Mutating a minibinder against a STAS/SEC14 domain-containing protein

The target was a STAS/SEC14 domain-containing protein from Plesiocystis pacifica.

Target sequence: MRGEQSGTVVLDWCAPLLLIEWHGLVADMPTLTEYFDALEDTFDALDAAGERCLVLTYSDGEGRPPAHVRRYISERMKASYAQVERIRIAQAMVVLKPGVRTFMKVLGFVDARMRQPMLATMEEGRQWVRETLTAEGLPIPSSLDRPYEPPGAVGT

Starting binder sequence: MEIFRERFSDFDAVVFVEDRGERREALRFFRDDDGDYHLRLVFSPKINNRRLLEFYRPFLRRFLRFFR

A model of the two together, with the target as the first chain:
Amino acid sequence: MRGEQSGTVVLDWCAPLLLIEWHGLVADMPTLTEYFDALEDTFDALDAAGERCLVLTYSDGEGRPPAHVRRYISERMKASYAQVERIRIAQAMVVLKPGVRTFMKVLGFVDARMRQPMLATMEEGRQWVRETLTAEGLPIPSSLDRPYEPPGAVGT
Amino acid sequence: MEIFRERFSDFDAVVFVEDRGERREALRFFRDDDGDYHLRLVFSPKINNRRLLEFYRPFLRRFLRFFR
Repeated sequence: MRGEQSGTVVLDWCAPLLLIEWHGLVADMPTLTEYFDALEDTFDALDAAGERCLVLTYSDGEGRPPAHVRRYISERMKASYAQVERIRIAQAMVVLKPGVRTFMKVLGFVDARMRQPMLATMEEGRQWVRETLTAEGLPIPSSLDRPYEPPGAVGT
Repeated sequence: MEIFRERFSDFDAVVFVEDRGERREALRFFRDDDGDYHLRLVFSPKINNRRLLEFYRPFLRRFLRFFR
């Protein structure tokens, strides 16, 4: 049975940026499974097309999912790591909640697969994207020049 | 669960999922106001994307080839 109050994930491909937005606390296993399946399909398609991407992940959620959910997320990320590493130019994460951001930084210290810049605002995240794409000589989507407006966010 | 597809133009199409009488946007292909092309998916407990993923794989490959 699906949890009606669980958060949402939005996957937005706008070449060369893959933007992943986590709204609220996402703990619904079918939702996560569908998301990870789609993410793998996306990287498979990018790989087949000879494309690389920059990944920016955004999270506004508070708290932690249950341990079995966290374990599942970790397992899916580990399983795809080699493919993602080949395709992903770089990655960063915007984490709005300070406690969650600190936790994610600790994870990155002990696990290189989780090591990435941890930013506090989407404005910082978008600036990081612009700087990184400039350094790589890649096109910058024009929408990055506009203030960020989250899609109609639905909390858990 | 039923899937609904609407095409508004060559550059604006939506796939909705209807569950328990509520239609929700699950996938959208569109050109934004700045001219950039987006392929966007939404995952939530109120959307069962299993059927949608069967359409997503071939659509994504076509999208990448056409809108590089």

Every structure and every effect on binding described here was computed, not measured.

1. D36E/H38R improved predicted binding. Both positions lay on the binder's fourth strand, which paired with a target strand. His38 had hydrogen-bonded to the target's Asp12; arginine made a salt bridge there and also reached the backbone of target Trp13. Glu36 stayed against target Cys14 and Pro141, keeping the hydrogen bond to the Ser142 backbone but not to Ser143. A long, positive side chain facing an aspartate seemed the likelier source of the gain, although neither mutation was tested alone. This became the working design.

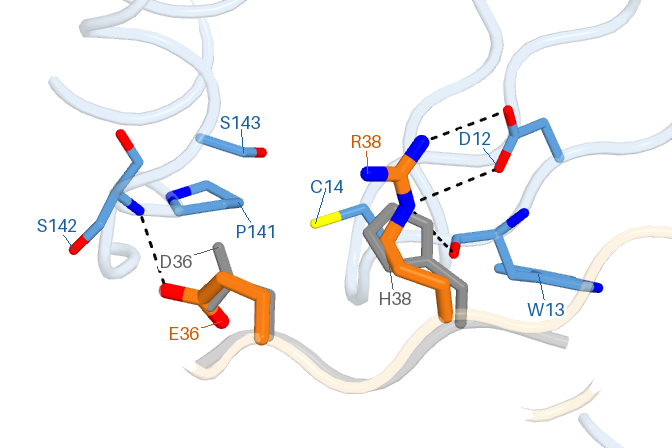
D36E/H38R beside target Asp12, Trp13, Cys14 and Ser142, with old side chains in gray, new ones in orange and target residues in blue. Dashes in these pictures mark polar contacts in a single prediction; the text follows the consensus of the predictions, so the two can differ.

2. With E36D/Y37A/R38H, predicted binding was reduced. This step undid the previous pair and trimmed binder Tyr37, which had only grazed the target. The salt bridge to target Asp12 and the bond to the Trp13 backbone disappeared, along with some packing further down the strand. The reversal could account for the loss, leaving the role of Tyr37 unclear. The working design kept Glu36, Tyr37 and Arg38.

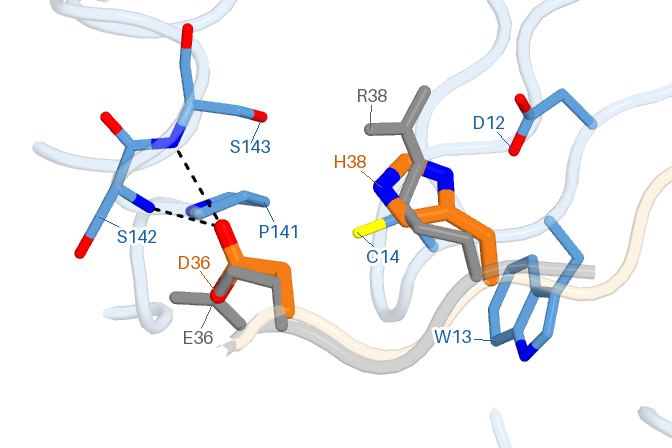
E36D/R38H with target Asp12 to Cys14 and Pro141 to Ser143.

3. V42I/F67Y/R68L was expected to reduce affinity greatly and was dropped. In the binder's tail, Phe67 had lain against target Trp13, Ala15, Pro16, Leu46 and Glu51, whereas tyrosine kept only Ala15. Leu68 could make neither the arginine's salt bridge to target Glu51 nor its hydrogen bond to the Ala49 backbone. On the strand, Ile42 met target Val10 as valine had, so the damage probably came from the tail.

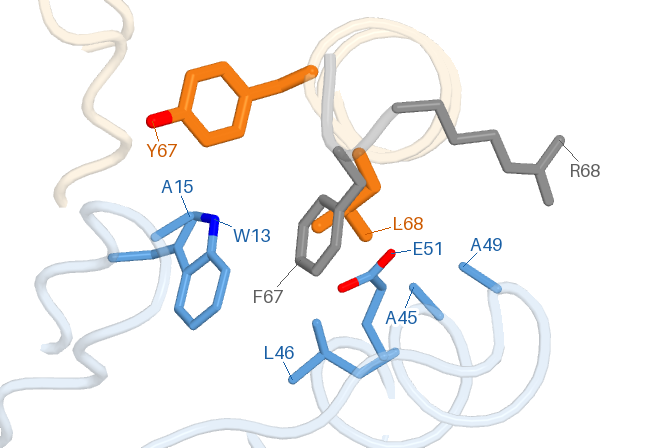
F67Y/R68L near target Trp13, Ala15, Leu46 and Glu51, with the old binder laid onto the new pose.

4. D34E/R57F/F63W sharply reduced predicted binding and was not kept. The binder's loop retained its salt bridge to target Arg146 with glutamate at 34. On the binder's helix, however, Phe57 set a nonpolar ring against target Asp41 where arginine had paired with the charge, and Trp63 lost the phenylalanine's hold on target Trp13 and Ala15. Either helix mutation could have been costly.

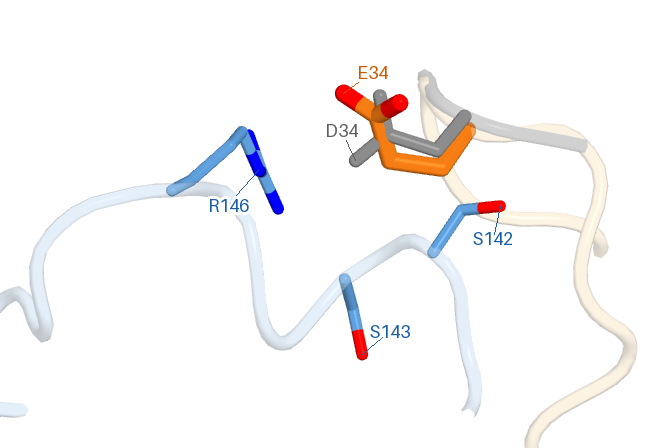
D34E beside target Ser142, Ser143 and Arg146.

5. P45I/N48Q/R50F lowered predicted affinity, so the working design stood. These mutations ran from the loop after the binder's fourth strand into its helix. Asn48 had hydrogen-bonded to target Thr31, while glutamine merely brushed Glu34. Yet Ile45 gained a backbone hydrogen bond to that same threonine and Phe50 gained packing on target Pro30, so the contacts gave no clear explanation.

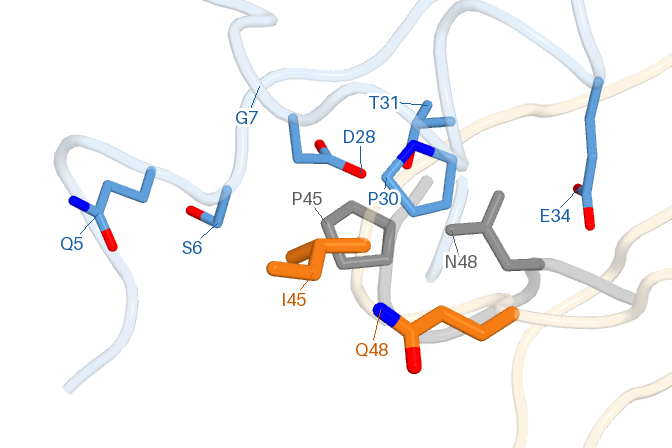
P45I/N48Q with target Ser6, Asp28, Thr31 and Glu34.

6. P45R/R50K left predicted binding essentially unchanged. Arg45 still lay against target Asp28 and exchanged the proline's contact with Ser6 for a hydrogen bond to the Gly3 backbone. Lys50 preserved the bond to target Glu34, which came from the binder's main chain and needed no particular side chain. The pair was tolerated but not carried forward.

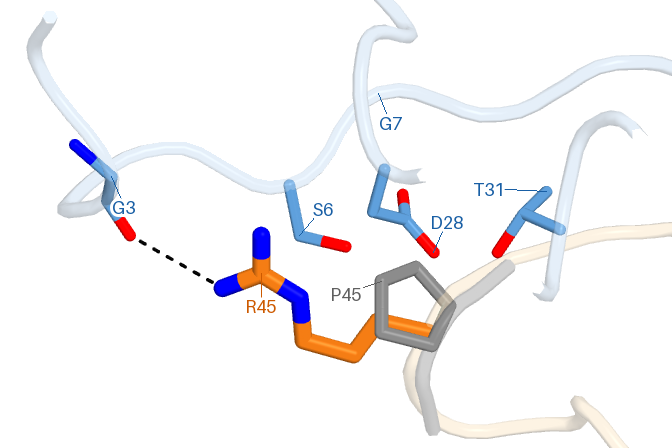
P45R near target Gly3, Ser6 and Asp28.

7. R38I/L41Y/N49Y brought a large fall in predicted binding and was discarded. Ile38 kept the packing on target Cys14 but had no polar group for Asp12 or the Trp13 backbone. Tyr41 reached beyond target Leu11 to Ala38, and Tyr49 leaned on target Glu34. Meanwhile the binder shifted, and its Asp34 lost packing on target Ser142, Ser143 and Arg146. The added aromatic contacts apparently could not offset these losses.

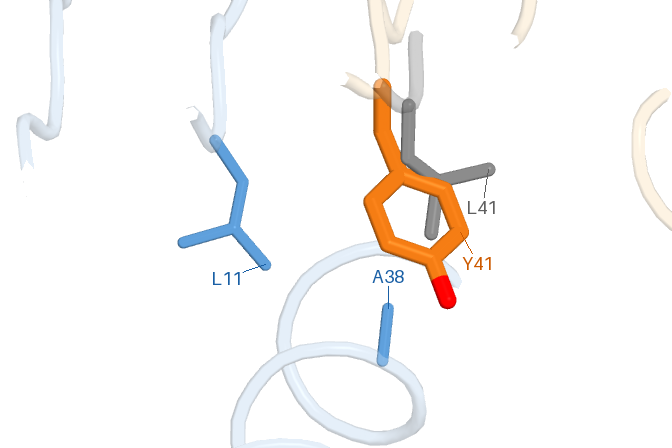
L41Y beside target Leu11 and Ala38.

8. L41K/N49H/Y56F was expected to weaken affinity considerably and was set aside. Lys41 maintained the backbone pairing with target Leu11 but lost the leucine's hydrophobic packing there. On the binder's helix, Phe56 still touched target Ala38, but without a hydroxyl it gave up the hydrogen bonds to Trp13 and Thr42. Both losses plausibly mattered more than the packing His49 gained on target Glu34.

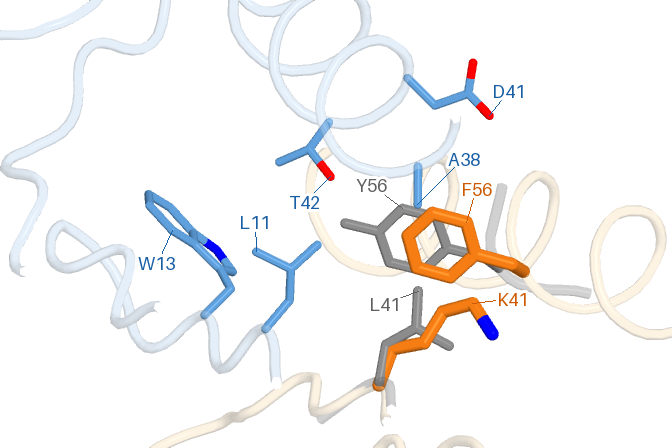
L41K/Y56F with target Leu11, Trp13, Ala38 and Thr42.

9. After D34S/L41H, predicted binding was reduced, and neither mutation was retained. Ser34 hydrogen-bonded to target Ser142 but, being neutral, forfeited the salt bridge to Arg146. His41, like lysine, paired with the backbone of target Leu11 without packing against it. New salt bridges from binder Arg40 to target Asp12 and Glu21 were evidently not enough to compensate.

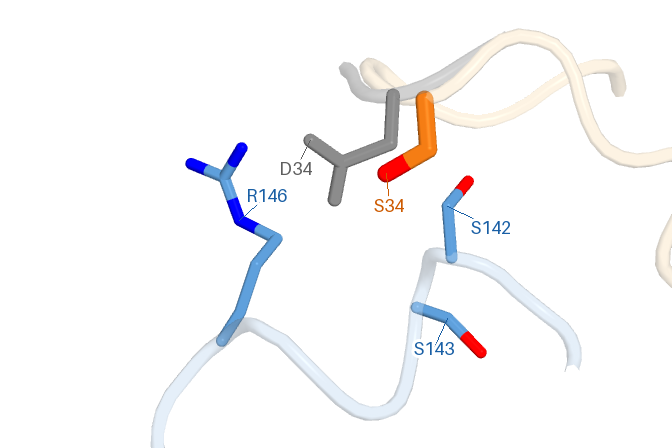
D34S beside target Ser142, Ser143 and Arg146.

10. D34T/P45H/L60W strongly reduced predicted binding and was dropped. Thr34 lost the salt bridge to target Arg146, although binder Asp33 took it over, and His45 kept the proline's contacts. On the binder's helix, Leu60 had fitted against target Thr42 and Ala45; tryptophan met target Asp41 instead. Its ring may have been too bulky for that spot between the helices.

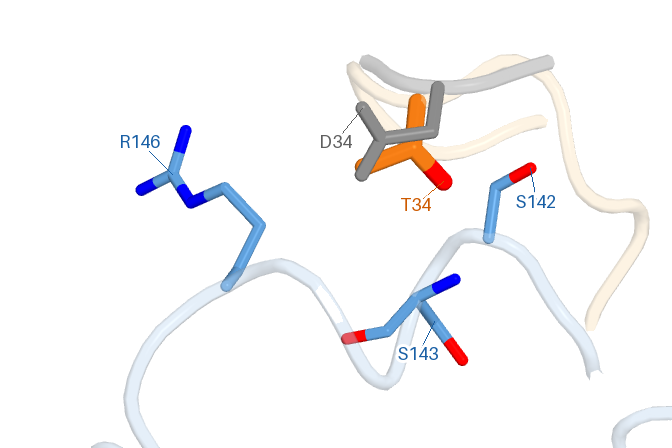
D34T with target Ser142, Ser143 and Arg146.

11. L39M/L41P made predicted binding much weaker, leaving the working design as it was. Met39 and Pro41 still paired with and rested on target Trp13 and Leu11, respectively, so their own contacts explained little. Proline lacks an amide hydrogen and fits poorly in a paired strand, however. Some distortion would be consistent with binder Arg38 and Phe63 both losing contacts with target Trp13.

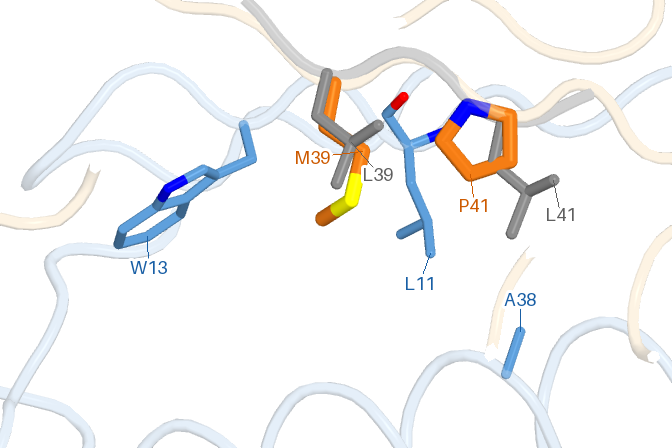
L39M/L41P near target Leu11, Trp13 and Ala38.

12. R5F/F43L/N49S was expected to enhance affinity and became the working design. At the end of the binder's fourth strand, Leu43 kept the backbone pairing with target Val9 and the packing on Val9, Glu34 and Tyr35, while giving up Leu11 and Ala38. In the following loop, Ser49 made a backbone hydrogen bond to target Glu34 as binder Arg50 lost its own. Position 5, on the binder's first strand, had no stable target contact before or after. The smaller residues may have settled more comfortably against the target helix, but no single mutation could be credited.

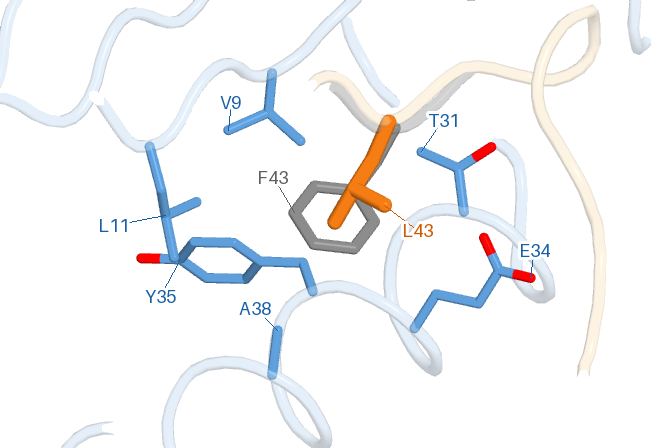
F43L among target Val9, Leu11, Glu34, Tyr35 and Ala38.

13. L41D/F63V severely reduced predicted binding and was discarded. The binder could no longer be placed reliably, so there were no new contacts to interpret. Leu41 had covered target Leu11, and Phe63 had covered target Trp13 and Ala15. Putting a charge at the first site and shrinking the second presumably undermined both hydrophobic patches.

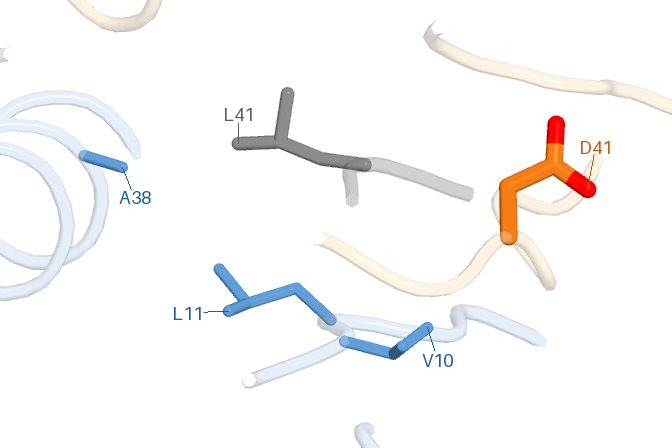
L41D near target Val10, Leu11 and Ala38, with the variant laid onto the earlier design's pose.

14. With F63Y/F67R, predicted binding was about the same, and the pair was not adopted. Tyr63 preserved the ring's packing on target Trp13 and Ala15 and added a hydrogen bond to the Ala15 backbone. Arg67 surrendered most of the phenylalanine's packing but formed a salt bridge with target Glu51. The polar gains may have balanced the hydrophobic loss.

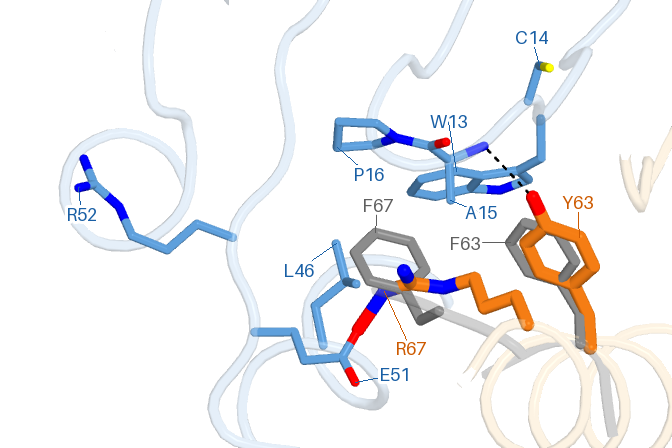
F63Y/F67R with target Trp13, Ala15, Pro16, Leu46 and Glu51.

15. L53I/F63Y made no appreciable difference to predicted affinity, so the working design stayed. On the binder's helix, Ile53 remained on target Ala38 and traded Asp37 for Glu34. Tyr63 again bonded to the backbone of target Ala15. Both conservative mutations seemed acceptable, though the extra hydrogen bond brought no evident benefit.

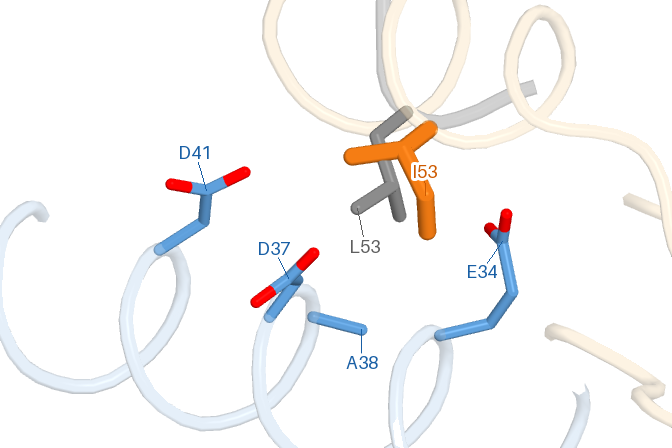
L53I beside target Glu34, Asp37 and Ala38.

16. N48A/F63Y/F67R left predicted binding effectively unchanged and was not taken up. Tyr63 and Arg67 repeated their contacts from step 14, and Ala48 rested on target Glu34, which the asparagine had only skimmed. Since N48A was the sole difference from that step, the asparagine side chain appeared dispensable in this background.

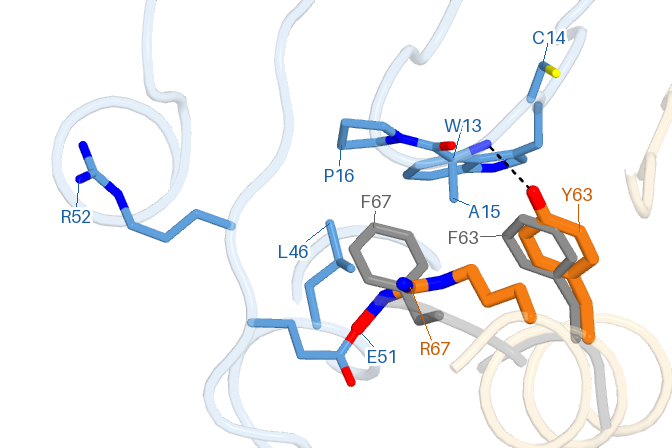
F63Y/F67R near target Trp13, Ala15 and Glu51.

17. R40M/R50K/Y56I was predicted to reduce affinity greatly and was not kept. Binder Tyr56 had lain on target Ala38 and Asp41 and hydrogen-bonded to Thr42; the shorter isoleucine made no lasting contact. On the strand, Met40 kept target Asp12 but lost Val10. R50K had been tolerated in step 6, so losing the tyrosine seemed the likeliest cause, though Met40 may have contributed.

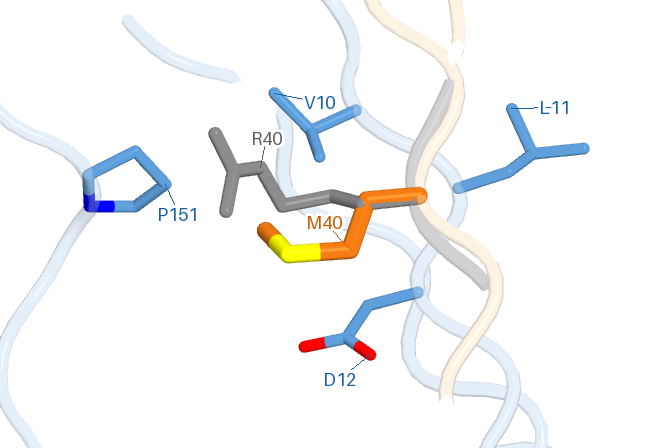
R40M beside target Val10, Leu11 and Asp12.

The best design was the one from step 12, which carried R5F/D36E/H38R/F43L/N49S. Its predicted binding was much improved over the start, and its interface was modelled with confidence.

Final binder sequence: MEIFFERFSDFDAVVFVEDRGERREALRFFRDDDGEYRLRLVLSPKINSRRLLEFYRPFLRRFLRFFR

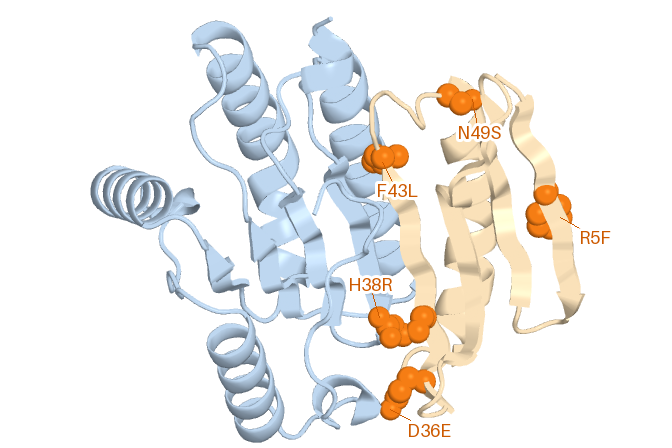
The final complex, with the target in pale blue, the binder in pale orange and side chains that differ from the start as orange spheres.

Overall, the predictions favored a binder strand whose positions 39, 41 and 43 paired with the backbone of target Trp13, Leu11 and Val9, with leucine at each. Alongside it they favored complementary charges: binder Arg38 against target Asp12, binder Asp34 against target Arg146, and binder Arg57 against target Asp41. Glu36 and Ser49 of the binder each arrived in a favorable set of mutations.

On the binder's helix and tail, the preferred arrangement had Tyr56 hydrogen-bonding to target Thr42, a modestly sized Leu60 against the target helix, and phenylalanine or tyrosine at 63 over target Trp13 and Ala15. Position 67 could pack broadly as phenylalanine or, alongside Tyr63, pair with target Glu51 as arginine.

The predictions argued most consistently against replacing binder Leu41, whether with a charged residue, an aromatic one or proline. They also disfavored variants that removed Arg38, Asp34 or Tyr56 from the binder, put tryptophan at 60 or 63, or stripped the tail of both its packing and its salt bridge. Because the mutations came in groups, these preferences for individual residues remained inferences.